Edits to an antibody Fv against a Lactobacillales carrier domain protein

The target is a carrier domain-containing protein from Lactobacillales, possibly a single domain of it. The site spans short helices and adjoining loops.

Target sequence: MNIEKLLSGLVEEKVINDIIGNIEQFEYVPIKNLGVDSLALMELVLRIEEQAGIEIDFDEFEVDSVSTLNKISHFFNQSEELK

Starting Fv: VH: QVQLQQSGADLVRPGASVKLSCTASGFDITDTPLHWVKQRPEQGLEWIGRIIPENGDIKYAPKFQDKATLTADTSSNTAYLQLSSLTSEDTAVYYCGRNPFFESWGQGTTLTVSS VL: DIVMTQSQKLMSTSVGDRVSITCKASQIIGTGLAWYQQKPGQSPKPLIYLIDIRFTGVPDRFTGSGSGTDFTLTINNVQSDDLADYFCLQNRQSPQTFGAGTKLELK

Modelled complex:
């Protein structure tokens, strides 16, 4: 998971740099508290699909499944561990 | 709405143990870390530790390593702070908080340890 | 441990004033700074996180600023409802630590 590519232009660069340098303190922070509004959230979902190589079903999609970086990372673990 | 409901005020004797509760509503406690803070008028706010109910990971501030025990029960959506070997120094208000920046706080539980 | 110092313990002000409350970290903490308001008998209320981002519902007369080790909460156009204690918090590293607080009262 490339945090900079996911968040570039959606979150301030200074915050992205601090996240990369201190993931433990940020991975459970709600992304809305990082500055991701409703429109930015839609772009983020598209970036997750592209980077993880998956399709997210918007009819069954729950916004809470991408509410933190920890939850977002589960999409990348699914692509590695899915059997 | 998101709420953290803490257990009521408690009066206990020195040397006893107590278990304070923090029940979440409006979110699942497996979604975020839950933190605990102690507040005394002269010493201010002190971070006790946090638990990550998703995986059971716990961190304590060194000062509280031998005093506090954090647990969580995901089926009741409740986190617990157990304090052991109580002394007058443990008289305080205890808060639980949601996520690392304390977006939500419980109402606080007043603990009084009287001799 | 990172020590958070609020050098002013008590500040007197008048309604309509602009007040600045400072917080100094003992080492660089990046963006991991938040501010809280607390009134007697109540739990703390979140104001600002990541130095300068307001929590939902916080009036825009509350602003945060700073970098490195020096941080400021500014209250523009002080209201009587703003008379409270104000604390900073660092979340850069464990243990998380709070400032001792600054009490804002009416002249």
């Amino acid at each position: 998971m490339n945090i900079e590519k996911l968040l570039s232009g959606l979150v301030e660069e200074k915050v992205i740099n601090d996240i990369i340098g201190n993931i433990e303190q940020f991975e459970y922070v709600p992304i809305k508290n990082l500055g991701v509004d409703s429109l930015a959230l839609m772009e983020l979902v598209l970036r997750i699909e592209e980077q993880a190589g998956i399709e997210i079903d918007f009819d069954e999609f729950e916004v809470d499944s991408v509410s933190t970086l920890n939850k977002i990372s589960h999409f990348f673990n699914q692509s590695e561990e899915l059997k | 709405q998101v709420q953290l409901q803490q257990s009521g005020a408690d009066l206990v004797r020195p040397g006893a143990s107590v278990k304070l509760s923090c029940t979440a509503s409006g979110f699942d406690i497996t979604d975020t870390p839950l933190h605990w803070v102690k507040q005394r008028p002269e010493q201010g706010l002190e971070w006790i530790g946090r638990i990550i109910p998703e995986n059971g990971d716990i961190k304590y501030a060194p000062k509280f390593q031998d005093k506090a025990t954090l647990t969580a029960d995901t089926s009741s959506n409740t986190a617990y702070l157990q304090l052991s070997s109580l002394t007058s120094e443990d008289t305080a208000v205890y808060y639980c908080g949601r996520n690392p920046f304390f977006e939500s706080w419980g109402q606080g539980t007043t603990l009084t340890v009287s001799s | 441990d990172i020590v958070m110092t609020q050098s002013q313990k008590l500040m007197s002000t008048s309604v309509g004033d602009r007040v600045s409350i400072t917080c100094k970290a003992s080492q660089i903490i990046g963006t991991g700074l938040a501010w809280y308001q607390q009134k007697p008998g109540q739990s703390p209320k979140p104001l600002i996180y990541l130095i300068d981002i307001r929590f939902t519902g916080v009036p825009d007369r509350f602003t945060g600023s700073g970098s490195g080790t020096d941080f400021t909460l500014t209250i523009n156009n002080v209201q009587s409802d703003d008379l409270a204690d104000y604390f900073c918090l660092q979340n850069r590293q464990s243990p998380q630590t709070f400032g001792a607080g600054t009490k804002l009262e009416l002249k």

All structures and binding outcomes here come from computation, not experiment. Numbering is sequential along each chain. H: and L: mark the binder's heavy and light chains, and unprefixed residues belong to the target. Each round edits the reference, the best design so far, and is compared with it.

Round 1 tests H:P100T in CDR-H3, where proline packs against Y28 and V29. The prediction is a better binder, and it becomes the reference. Threonine rests on Q25 and hydrogen bonds to its backbone, while H:N99 gains a bond to the Y28 backbone. These polar anchors probably outweigh the losses, which include the salt bridge from L:D52 to K14.

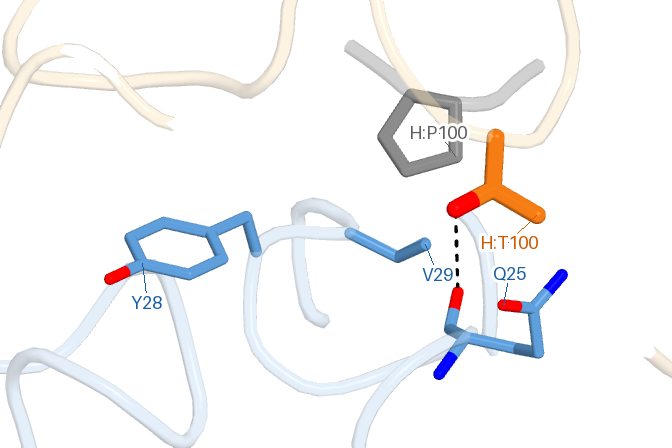
H:P100T beside Q25, Y28 and V29, with the old side chain gray, the new one orange and target residues blue. Dashes in these pictures mark polar contacts in a single prediction; the text goes by what most predictions agree on, which may be fewer bonds.

Round 2 tests L:N91A in CDR-L3, where asparagine bonds to Q25 through its own backbone. Introducing it keeps predicted affinity about level, and the reference stands. Alanine makes the same bond, which suggests the amide side chain is dispensable.

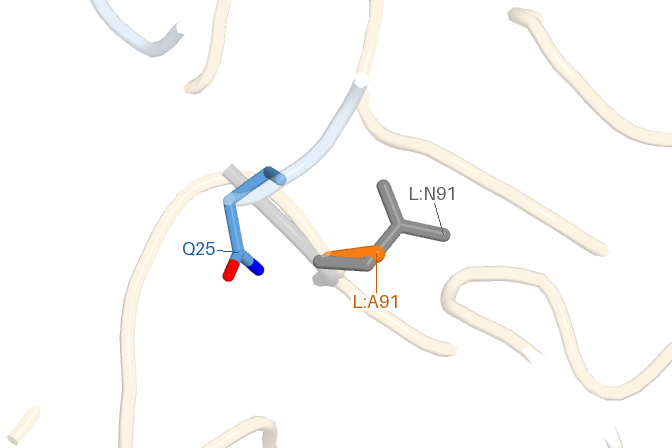
L:N91A beside Q25.

Round 3 tests L:T31S in CDR-L1, where threonine packs on K14 and D18 and bonds to D18 through both backbone and side chain. Under this edit, the modelled interface becomes weaker. Serine keeps the hydrogen bonds but loses the packing, so the threonine methyl group probably matters.

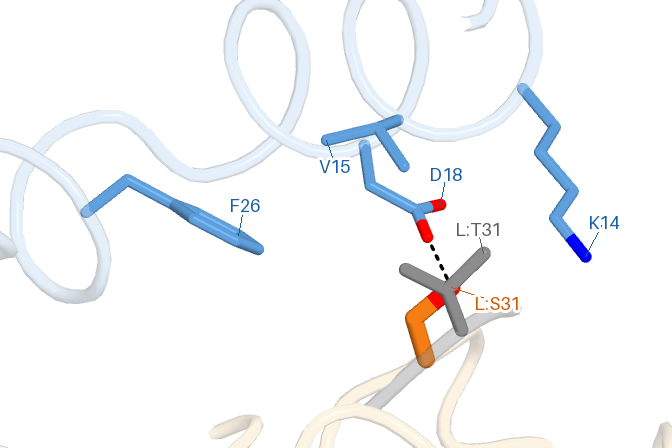
L:T31S beside K14, V15, D18 and F26.

Round 4 tests H:T32L+H:N99D. H:T32 in CDR-H1 only grazes Y28, whereas H:N99 packs against it and bonds to its backbone. The pair gives a worse predicted binder. Both new residues lie on P30, and the bonds to the Y28 and Q25 backbones disappear. Aspartate lacks the amide donor of asparagine, a plausible cause, though leucine may contribute.

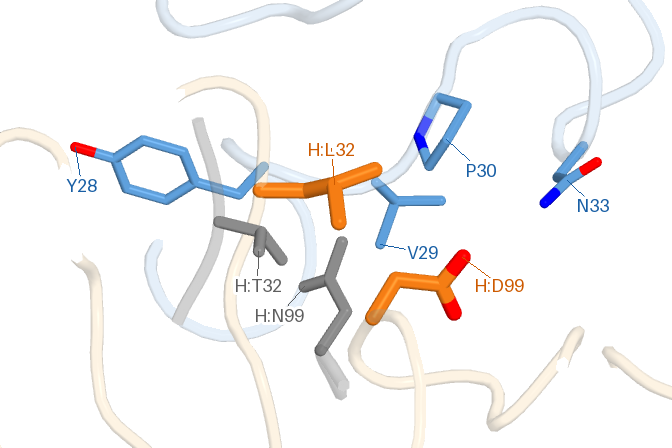
H:T32L+H:N99D beside Y28, V29, P30 and N33.

Round 5 tests L:Y49F+L:Q93M. The framework tyrosine packs on N33 and bonds to its backbone, and L:Q93 in CDR-L3 hardly reaches Q25. Introducing the pair sharply lowers predicted affinity. Phenylalanine keeps the packing without the bond, methionine finds no steady partner, and H:N99 and H:T100 lose their bonds to the target backbone. The missing hydroxyl is the likelier cause, although neither edit is tested alone.

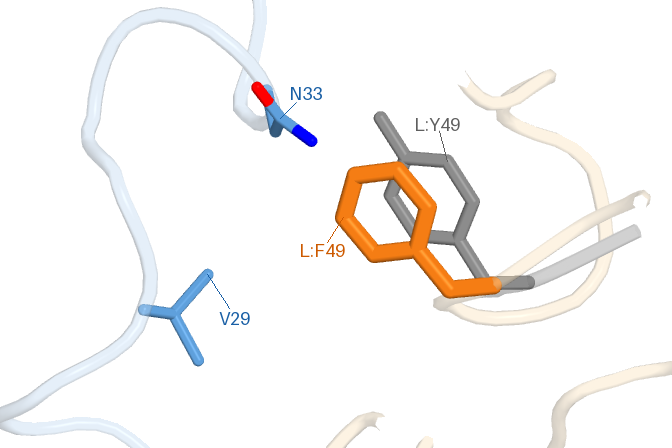
L:Y49F beside V29 and N33.

Round 6 tests L:G30Y+L:I53F, in CDR-L1 and CDR-L2, where the old residues merely brush D18 and N33, respectively. Under these edits, the computed interface becomes stronger, and both enter the reference. Tyrosine still only skims D18, but phenylalanine packs on E12 and V15, and L:D52 regains its salt bridge with K14 despite also lying near the acidic E12. The ring's added nonpolar contact may explain the gain, but the two edits cannot be separated.

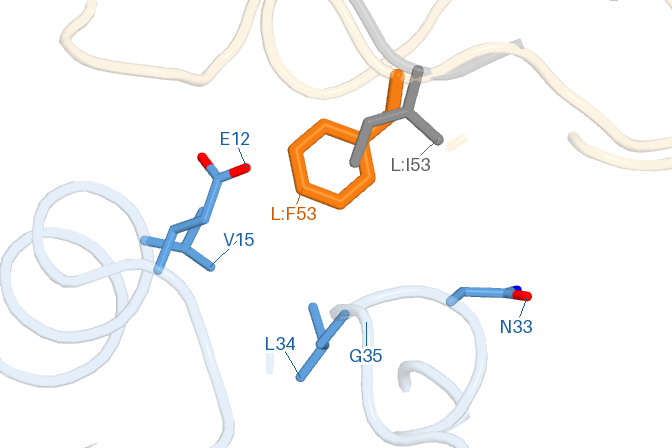
L:I53F beside E12, V15, N33, L34 and G35.

Round 7 tests H:T100I, replacing the threonine that packs on Q25 and bonds to its backbone. The result is a worse binder in the model. Isoleucine keeps the packing but not the bond, and H:N99 loses its bond to Y28. Since proline also trails threonine here, the hydroxyl appears to be what counts.

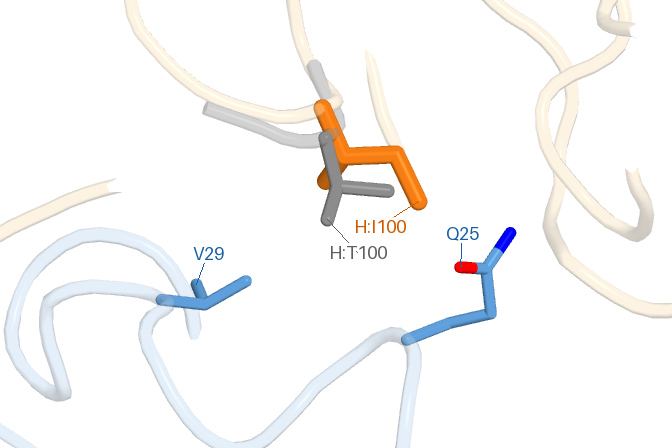
H:T100I beside Q25 and V29.

Round 8 tests H:R50K in CDR-H2, where arginine forms a salt bridge with E24. Introducing lysine leaves expected affinity about the same, so arginine stays. Lysine bonds to Q25 instead, and the like-charge approaches of H:D31 to D64 and H:D57 to E24 vanish, perhaps offsetting the lost bridge.

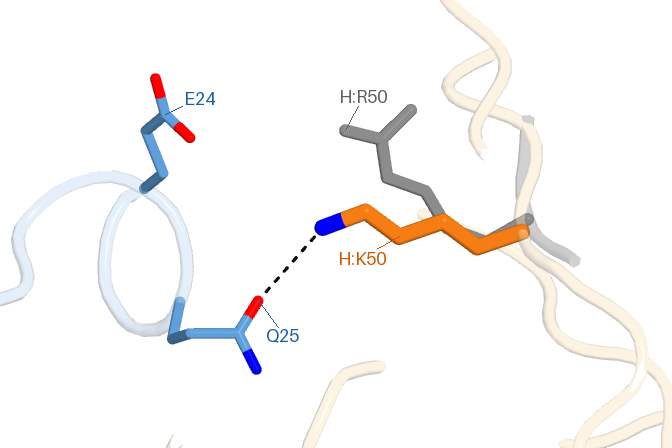
H:R50K beside E24 and Q25.

Round 9 tests H:E54V+L:Y30R. The CDR-H2 glutamate packs against Y28 and hydrogen bonds to it, while the tyrosine is at the fringe of D18. Under this pair, the predicted interface becomes much weaker. Valine scarcely reaches Y28, and arginine packs on D18 without a salt bridge. Losing the hold on Y28 is a likely cause, though either edit could be responsible.

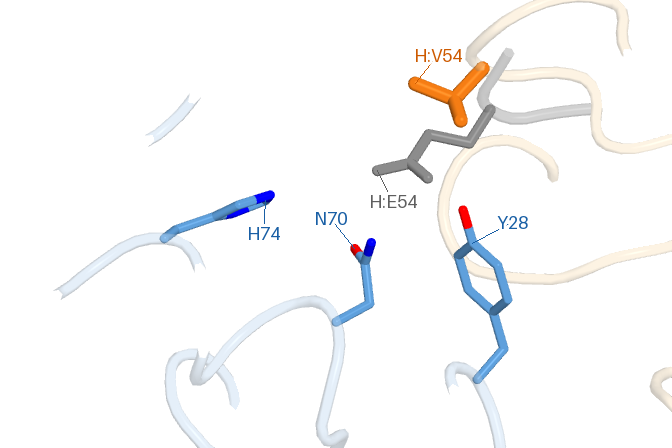
H:E54V beside Y28, N70 and H74.

Round 10 tests L:N91T, again at the asparagine whose backbone bonds to Q25. The model gives a better binder, which becomes the reference. The bond persists and the gains appear elsewhere: L:Q96 bonds to Q25, L:Y30 packs on D18 and L:F53 reaches L34. Because alanine makes no difference, the branched threonine may help by positioning its neighbours.

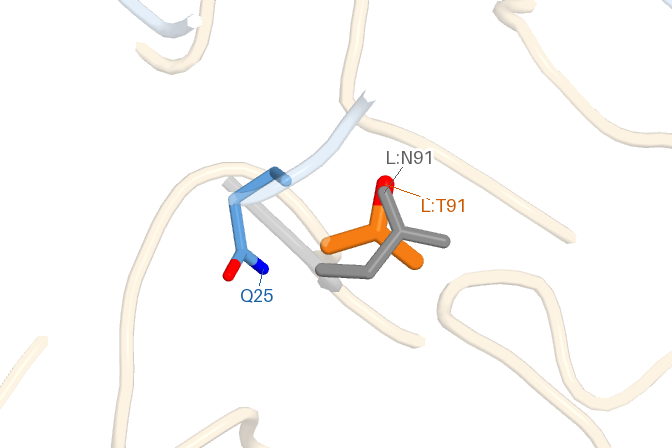
L:N91T beside Q25.

Round 11 tests H:I52V in CDR-H2, where isoleucine packs against Y28. Introducing valine lowers computed affinity. It still touches Y28, and H:N55 now bonds to that residue, but H:E54 no longer does. The salt bridges from H:D31 to K71 and H:R50 to E24 also break, suggesting that the shorter side chain shifts the heavy chain's fit.

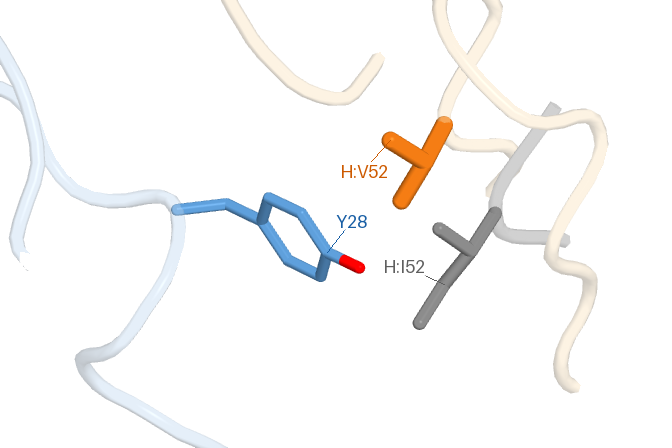
H:I52V beside Y28.

Round 12 tests H:N99V, at the asparagine bonded to the Y28 backbone. Under this edit, the interface is predicted to weaken. Valine makes no steady target contact, and nothing else changes. Together with round 4, this points to a need for a side-chain hydrogen bond donor.

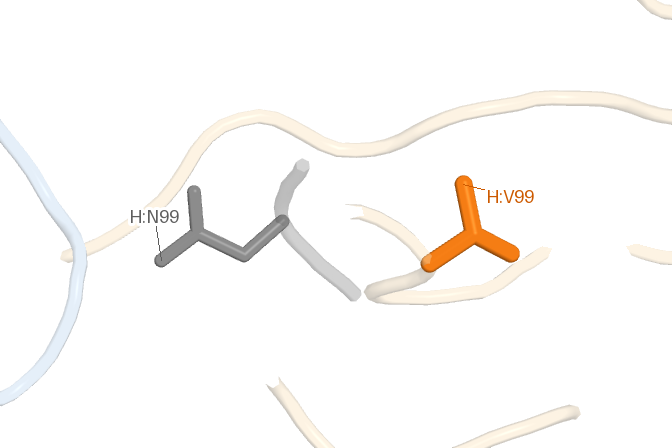
H:N99V, with the old binder laid onto the new pose and no target residue close enough to draw.

Round 13 tests L:Q93E, where glutamine lies just within reach of Q25. No clear change in binding is predicted, and glutamine stays. Glutamate is equally peripheral, so its charge probably has little to act on.

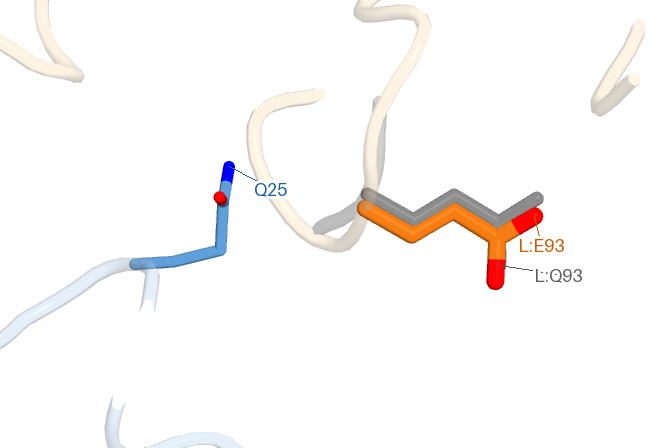
L:Q93E beside Q25.

Round 14 tests H:N55S in CDR-H2, where asparagine only brushes Y28. Introducing serine roughly preserves modelled affinity, and the reference is unchanged. Serine has no steady target contact, which suggests the original touch contributes little.

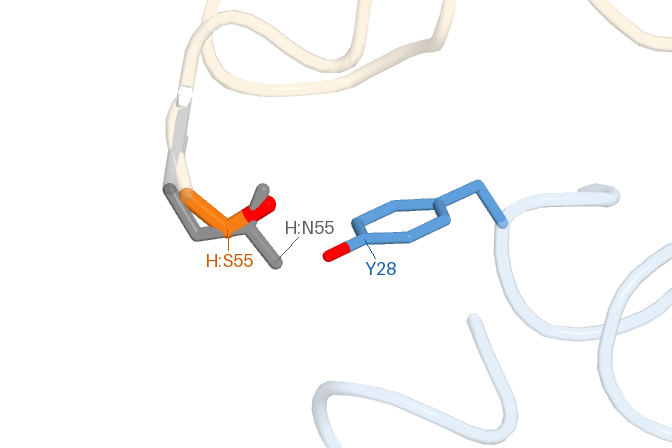
H:N55S beside Y28.

Round 15 tests H:I52M, returning to the isoleucine against Y28. Under this edit, the expected interface becomes weaker. Methionine also packs on Y28, but as with valine, H:N55 bonds to it in place of H:E54, and H:R50 loses E24. With both a shorter and a longer side chain faring worse, the shape of isoleucine seems important.

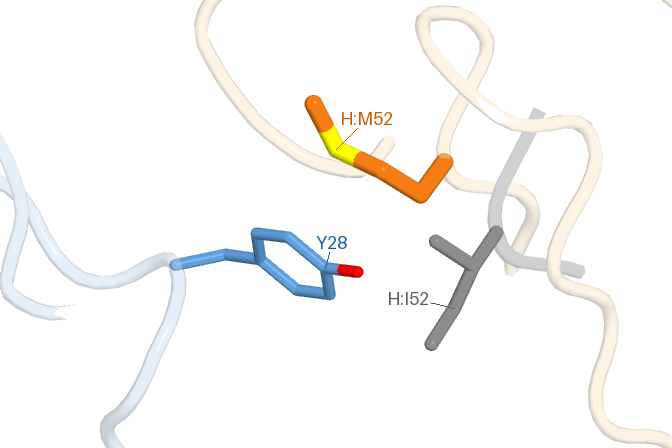
H:I52M beside Y28.

Round 16 tests H:P33L+L:T31I. The CDR-H1 proline packs on Y28, and the threonine packs on K14 and D18 while bonding to D18. The pair makes a worse predicted binder. Leucine barely meets Y28, and isoleucine extends its packing to V15 but gives up the hydrogen bonds to D18. Either loss could account for the drop.

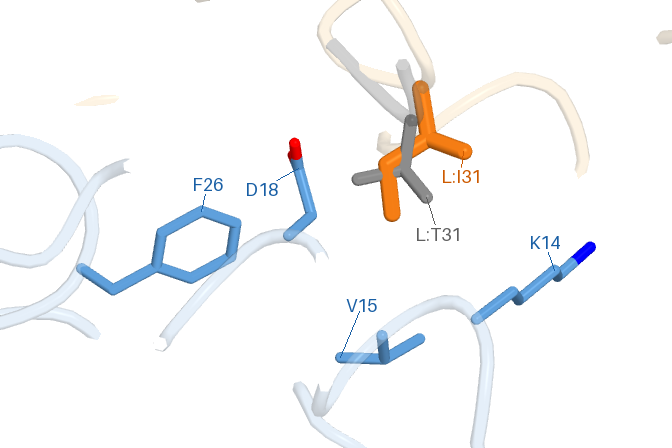
L:T31I beside K14, V15, D18 and F26.

Round 17 tests L:R92Y in CDR-L3, where arginine forms a salt bridge with D18, packs on N22 and bonds to it through its own backbone. Introducing tyrosine keeps predicted affinity about the same, so arginine stays. The N22 contacts survive and the bridge is lost, implying that this charge pair adds little.

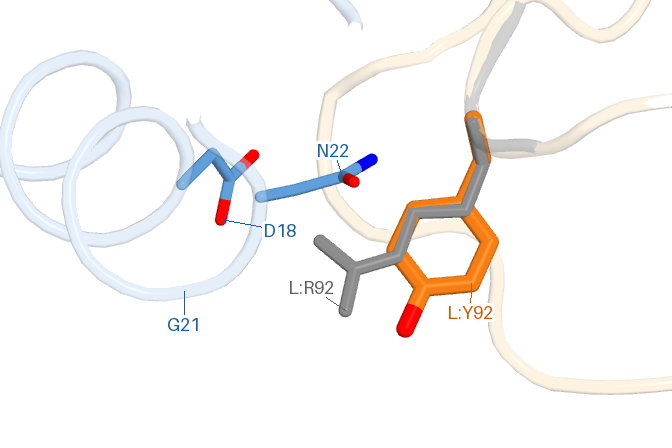
L:R92Y beside D18, G21 and N22.

The best design overall is the round 10 reference, carrying H:P100T+L:G30Y+L:I53F+L:N91T. It is predicted to bind far better than the start, with a confidently modelled interface.

Final Fv: VH: QVQLQQSGADLVRPGASVKLSCTASGFDITDTPLHWVKQRPEQGLEWIGRIIPENGDIKYAPKFQDKATLTADTSSNTAYLQLSSLTSEDTAVYYCGRNTFFESWGQGTTLTVSS VL: DIVMTQSQKLMSTSVGDRVSITCKASQIIYTGLAWYQQKPGQSPKPLIYLIDFRFTGVPDRFTGSGSGTDFTLTINNVQSDDLADYFCLQTRQSPQTFGAGTKLELK

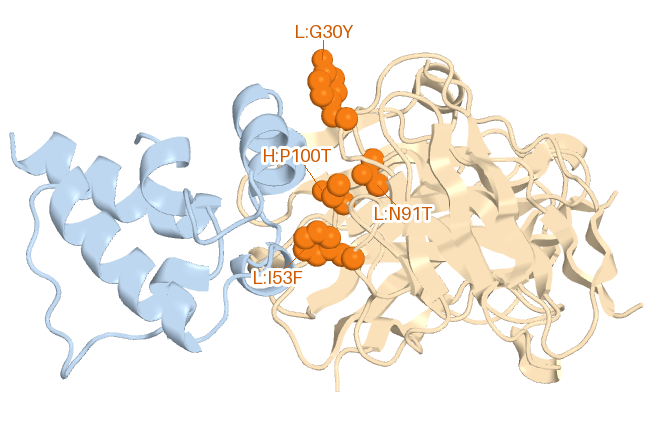
The final complex, with the target pale blue, the binder pale orange and side chains that differ from the start as orange spheres.

Against this target, the predictions favor hydrogen bonds to its backbone: threonine at H:100 for Q25, asparagine at H:99 for Y28 and, on evidence from a paired edit, tyrosine at L:49 for N33. Around the Y28 ring they favor isoleucine at H:52, probably flanked by H:P33 and H:E54. On the light chain they favor threonine at L:31, which both packs on and bonds to D18, threonine at L:91 beside Q25, and the aromatic pair L:Y30 and L:F53, the latter covering V15 and L34.

The modelled interface tolerates the substitutions tried at H:50, H:55 and L:92, and glutamate at L:93, so the salt bridges from H:R50 and L:R92 look replaceable. The predictions argue against trimming or resizing the close-fitting L:T31 and H:I52, and against replacing hydrogen-bonding side chains with nonpolar ones, even where packing is preserved.